# Editing a minibinder against a LytTR family regulator

The target was a LytTR family transcriptional regulator from Emticicia, possibly a single domain of it.

Target sequence: MKLIANIPLEQILFLQADINYTQIFLSCGRTLLSGFTLKKYEDFFEQENFLRVHRSYLINRNHIHHYDSSSSNIYLSDGTVIGVSRRRRDMIQSMVA

Starting binder: DNEDSFIAVQIFTAEEPKLEKFIRKAFKMLKKYDVESIFDLDKRRPNEVILFIAYPDLDELIEIADKVKELFEKVEAQ

All structures and outcomes here came from a structure prediction model, and real binding may differ.

## Step 1: D4M/E20Q

D4M/E20Q left predicted binding essentially unchanged, and the starting design remained the incumbent. The binder's loop residue D4 had formed a salt bridge with target K2, while E20, in the first helix, had hydrogen-bonded to target Y21. Neither replacement kept a steady contact. Those polar interactions may have been dispensable, or offset by gains elsewhere, including a backbone hydrogen bond from binder S37 to target G35.

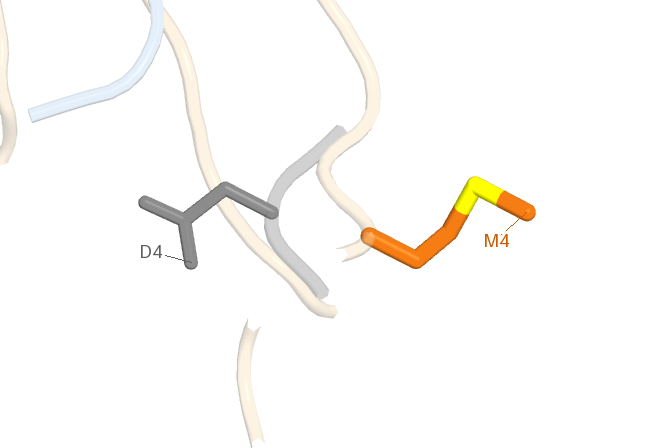
D4M, with the old binder laid onto the new pose and no target residue near enough to draw; close-ups show old side chains in gray, new ones in orange and target residues in blue. Only one of the repeated predictions is pictured each time, with dashes for its possible hydrogen bonds; some don't hold up in repeat predictions, and the text doesn't count them.

## Step 2: N2R/E36K

The calculation strongly disfavored N2R/E36K. Binder N2 had only grazed target K2, and arginine made no steady contact. E36, in the binder's second strand, had nestled against target M1, K2, L3 and F36 and hydrogen-bonded to the backbone of K2 and L3. Lysine merely brushed L3. A carboxylate can accept hydrogen bonds from backbone amides and a lysine side chain cannot, so E36K was the likelier cause.

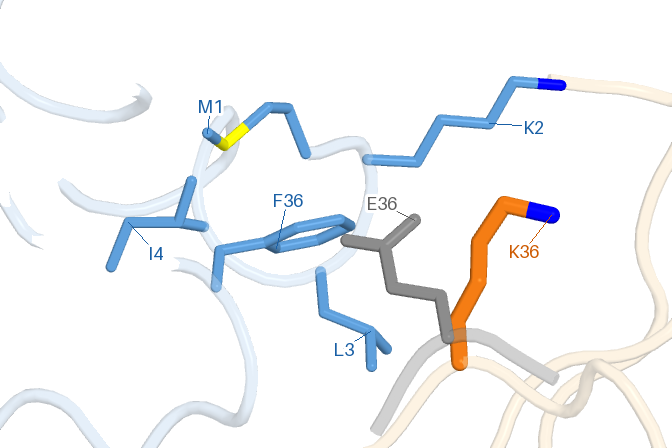
E36K beside target M1, K2, L3, I4 and F36.

## Step 3: S37Y/I38L

S37Y/I38L was superior by the score and became the incumbent. In the second strand, serine had made only glancing contacts, whereas tyrosine lay against target G35. Glycine's lack of a side chain can leave room for a flat ring. Binder L38 kept isoleucine's contacts with target L3 and L32 and added S34. Either edit could have tightened the fit, outweighing some packing lost by the binder's first helix.

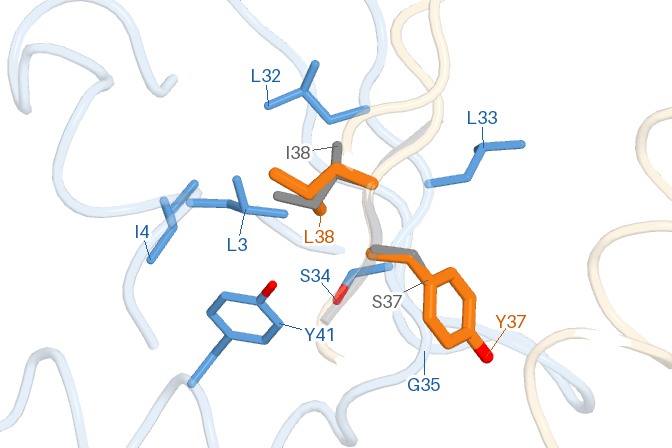
S37Y and I38L among target L3, L32, L33, S34 and G35.

## Step 4: I23K/F52Y

Predicted binding was reduced by I23K/F52Y, and the pair was dropped. Lysine in the first helix lost isoleucine's light touch on target L33, and nearby binder F27 lost contact with target S34. In the third strand, Y52 rested on target L3 just as phenylalanine had. Replacing a hydrophobic helix residue with a charged one may have disturbed local packing, though this step could not separate the edits.

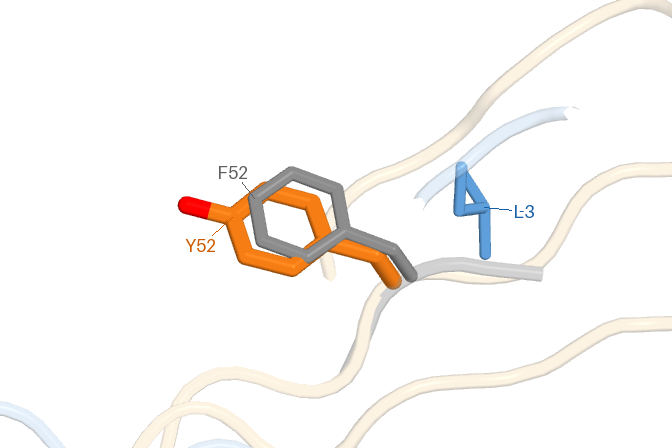
F52Y next to target L3.

## Step 5: F27V/K43P

F27V/K43P was predicted to be helpful, and both edits joined S37Y/I38L in the incumbent. In the first helix, F27 had reached target Y21, L33 and S34; the smaller valine retained only Y21. Binder Y37 now reached S34, perhaps using the vacated space. In the loop after the second strand, P43 settled against target G29, which lysine had only skimmed, and may have stiffened that loop. Binder I7 also gained target L3, while the D4 salt bridge to target K2 disappeared. Neither edit could be credited alone.

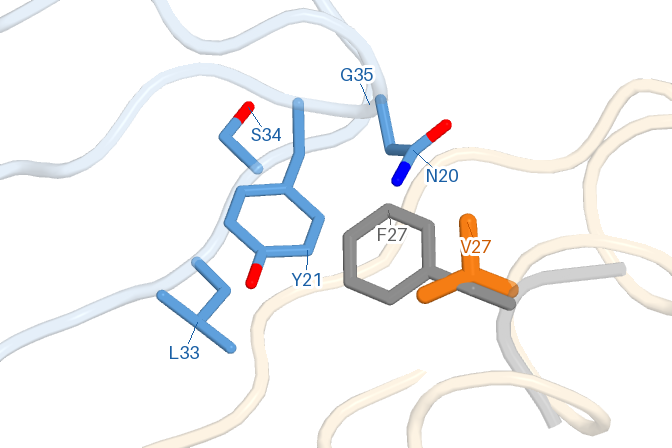
F27V near target N20, Y21, L33, S34 and G35.

## Step 6: R24Y/F52Y

The calculation found R24Y/F52Y harmless but no improvement, so the incumbent stood. Binder R24, in the first helix, by now had no steady contact, and tyrosine only grazed target N20. Y52 again preserved the packing on target L3. Its added hydroxyl thus seemed tolerable, pointing toward I23K as the liability in step 4, although the incumbent had since changed.

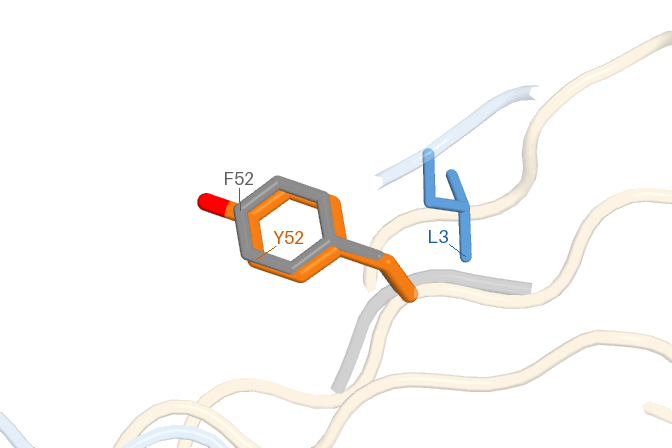
F52Y alongside target L3.

## Step 7: R24Y/L38M

With R24Y/L38M, predicted binding stayed about level, and neither edit was kept. Binder Y24 again brushed target N20. M38 held target L3 and L32 while trading S34 for I4, and binder K31 gained a hydrogen bond to the backbone of target N20. Methionine, flexible and similar to leucine in size, apparently suited the same hydrophobic patch.

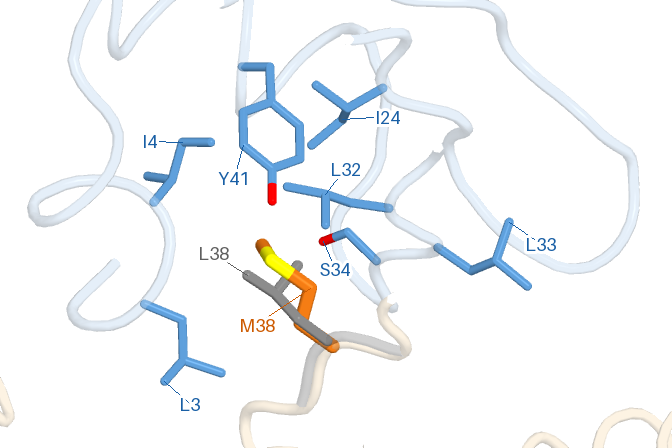
L38M amid target L3, I4, I24, L32 and S34.

## Step 8: Y37S/E48K

Y37S/E48K was inferior to the incumbent by the score. Restoring serine exchanged tyrosine's packing on target S34 and G35 for faint contacts, and binder I7 lost target L3. The salt bridge between binder D4 and target K2 returned without rescuing the design. Position 48, in the third strand, had no steady target contact with either charge, which made the missing ring the more plausible explanation.

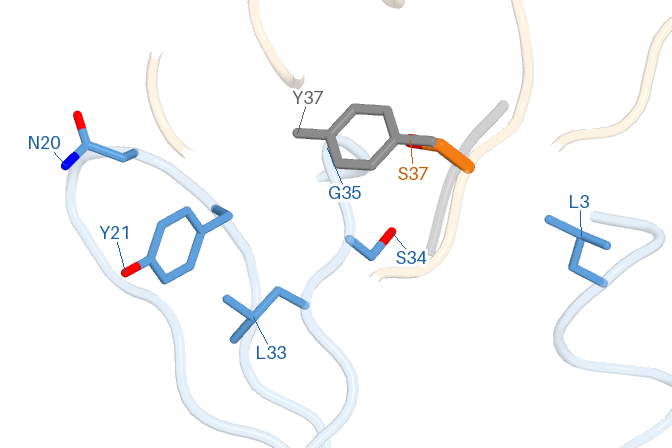
Y37S near target L3, L33, S34 and G35.

## Step 9: L38W/P43H

L38W/P43H was predicted to be harmful. Tryptophan kept leucine's partners and reached further, to target I4, I7 and I24. However, binder Y37 lost its packing on target S34, binder I7 left target L3, and H43 only skimmed target G29. The bulky ring may have displaced its neighbors, or the loop may have missed its proline. Touching more of the target did not ensure a better design.

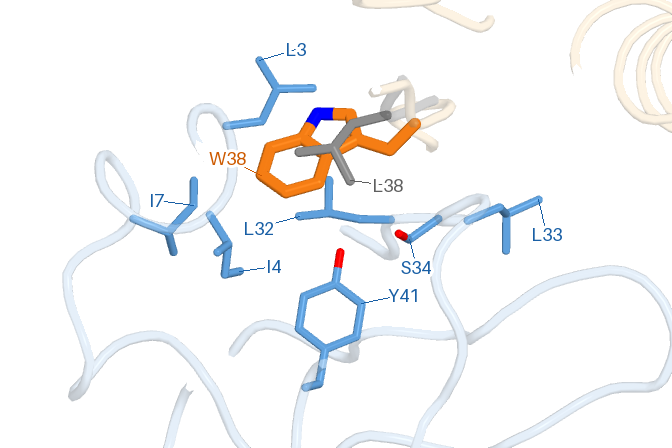
L38W among target L3, I4, I7, L32 and S34.

## Step 10: E3K/F39H

Predicted binding fell sharply with E3K/F39H. The backbone of the binder's loop residue E3 had hydrogen-bonded to target K2, and lysine lost that contact. In the second strand, H39 retained both the backbone pairing with target L33 and the packing against it. The contacts alone hardly explained so large a drop. Possibly the polar imidazole was a poor partner for leucine, or the new lysine was repelled by target K2.

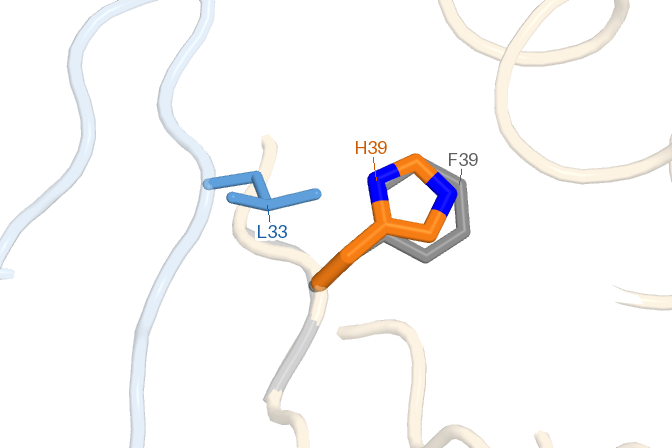
F39H against target L33.

## Step 11: E36R/F39L

E36R/F39L was far inferior by the score. Arginine kept only target F36, giving up glutamate's contacts with M1, K2 and L3, including the backbone hydrogen bonds. Binder F52 also lost target L3, as it had in step 2. L39 still paired with and leaned on target L33. The resemblance to E36K suggested that this site suited an acid and rejected a base, though F39L may have contributed.

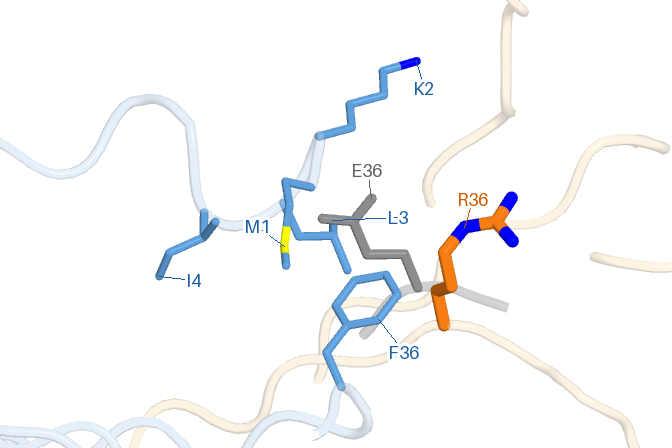
E36R beside target M1, K2, L3, I4 and F36.

## Step 12: E36R/L38Y

The calculation heavily disfavored E36R/L38Y. The model could not place the binder reliably, so no new contacts could be interpreted. The edits removed the glutamate that had gripped the target's N-terminus and put a larger, more polar ring where leucine had met target L3 and L32. Weakening these adjacent anchors together plausibly cost the binder its defined position.

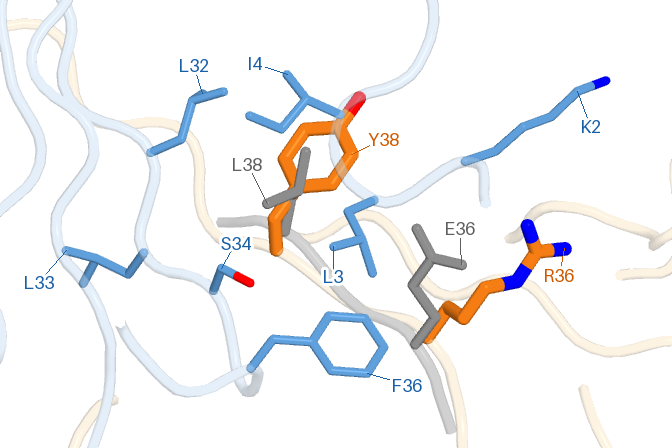
E36R and L38Y with target K2, L3, L32, S34 and F36.

## Step 13: E3L/L41F

E3L/L41F made no clear difference by the score and was not carried forward. Leucine at binder position 3 lost the hydrogen bond to target K2, hinting that this loss alone had not caused the drop in step 10. F41, in the second strand, preserved leucine's backbone pairing with target T31 and its packing on L33. Binder D42 gained a salt bridge with target R30. Position 41 apparently had room for a larger hydrophobic group.

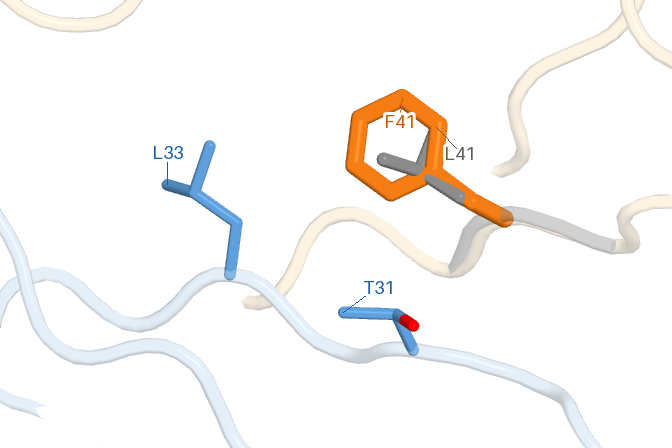
L41F next to target T31 and L33.

## Step 14: L38F/L41A

L38F/L41A reduced predicted binding. Like tryptophan, F38 extended to target I4, I7 and I24. A41 kept the backbone hydrogen bond with target T31 but was too short to reach L33. The loss could have come from crowding at binder position 38, from uncovering hydrophobic surface at 41, or from both.

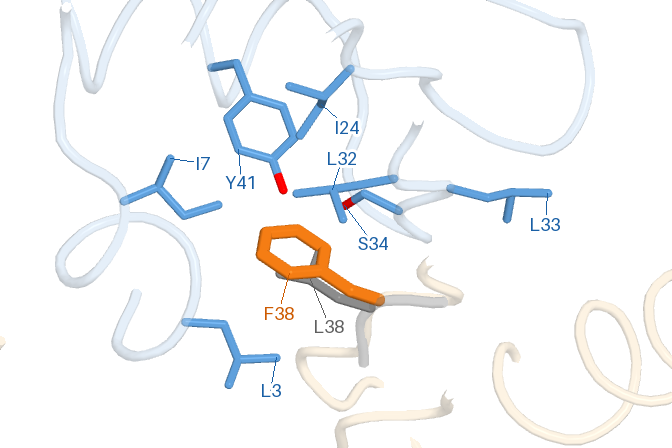
L38F surrounded by target L3, I7, I24, L32 and S34.

## Step 15: D1W/Y37H

D1W/Y37H was disfavored by the calculation. The binder's first residue had no steady target contact before or after. H37 hydrogen-bonded to the backbone of target G35 but lacked tyrosine's packing on S34 and G35. The neighboring binder residues suffered too, with L38 losing target S34 and F39 losing its packing on target L33. A hydrogen bond seemed a poor substitute for the larger ring's fit.

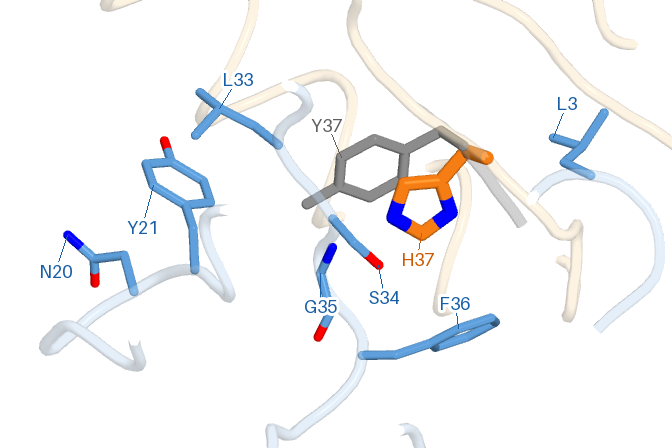
Y37H near target Y21, L33, S34, G35 and F36.

## Step 16: Y37S/P43E

Y37S/P43E was predicted to be very harmful. Binder S37 again made only faint contacts, and E43 lost proline's contact with target G29 altogether. The drop exceeded that in step 8, which shared Y37S, suggesting that proline contributed through its packing or its restraint of the loop.

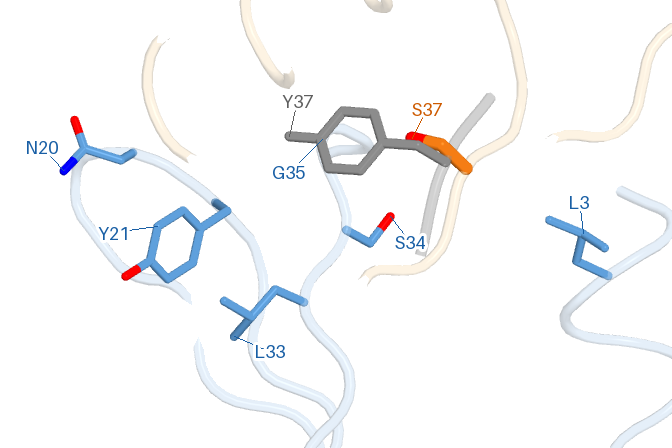
Y37S beside target L3, L33, S34 and G35.

## Step 17: Y37K/F52L

Predicted binding was greatly reduced by Y37K/F52L. Binder K37 still lay against target G35 but lost S34, while L52 stayed on target L3. These modest changes did not fully explain the result. A flexible, charged chain may have covered the surface less well than tyrosine, and leucine may have filled less space than phenylalanine.

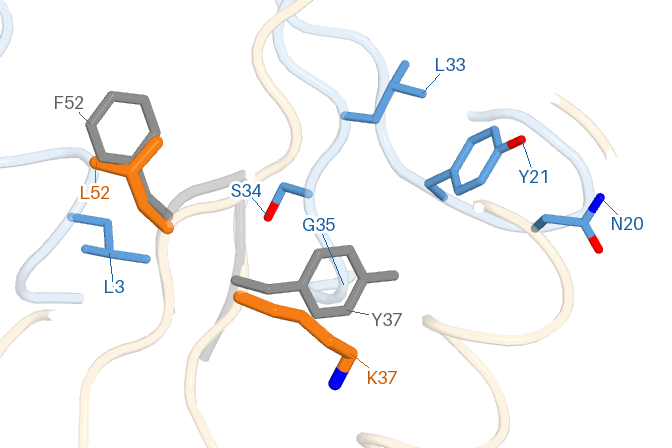
Y37K and F52L with target L3, L33, S34 and G35.

## The final design

The best design was the incumbent from step 5, carrying F27V/S37Y/I38L/K43P. It was far superior to the start by the score, and its interface was predicted with confidence.

Final binder: DNEDSFIAVQIFTAEEPKLEKFIRKAVKMLKKYDVEYLFDLDPRRPNEVILFIAYPDLDELIEIADKVKELFEKVEAQ

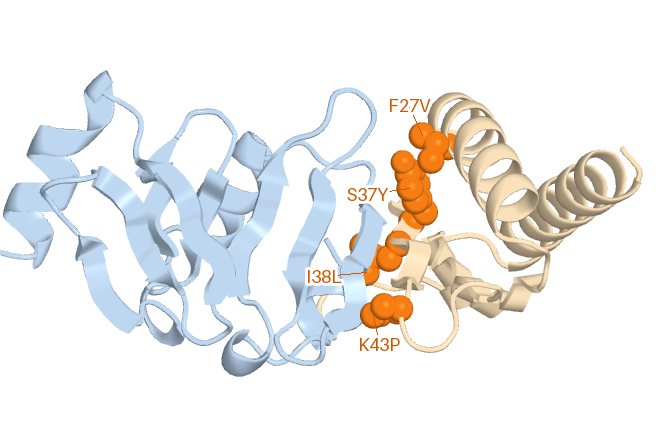
The whole final complex, with the target in pale blue, the binder in pale orange and side chains that differ from the start as orange spheres.

## What this target wants from a binder

The predictions favored an interface built on the binder's second strand, with the backbones of F39 and L41 pairing with target L33 and T31. Along that strand, they favored glutamate at 36 for the backbone of target K2 and L3, tyrosine at 37 over target S34 and G35, and leucine or methionine at 38 against target L3 and L32. Target L33 was best served by phenylalanine at 39 and leucine or phenylalanine at 41. Binder D40 supplied a salt bridge to target R30 but was never varied.

Around the strand, the favored design had proline at 43 against target G29 and valine at 27 against target Y21. Binder I7, F52 and A54 covered target L3, with tyrosine also tolerated at 52. The polar contacts of binder E3, D4 and E20 appeared expendable.

The clearest thing to avoid was a positive charge at binder position 36. The calculation also disfavored designs that replaced Y37, F39 or P43, put an aromatic ring at 38, shrank 41 to alanine, or carried I23K or F52L. Because every edit came paired with another, these preferences were inferences, firmest where several substitutions agreed.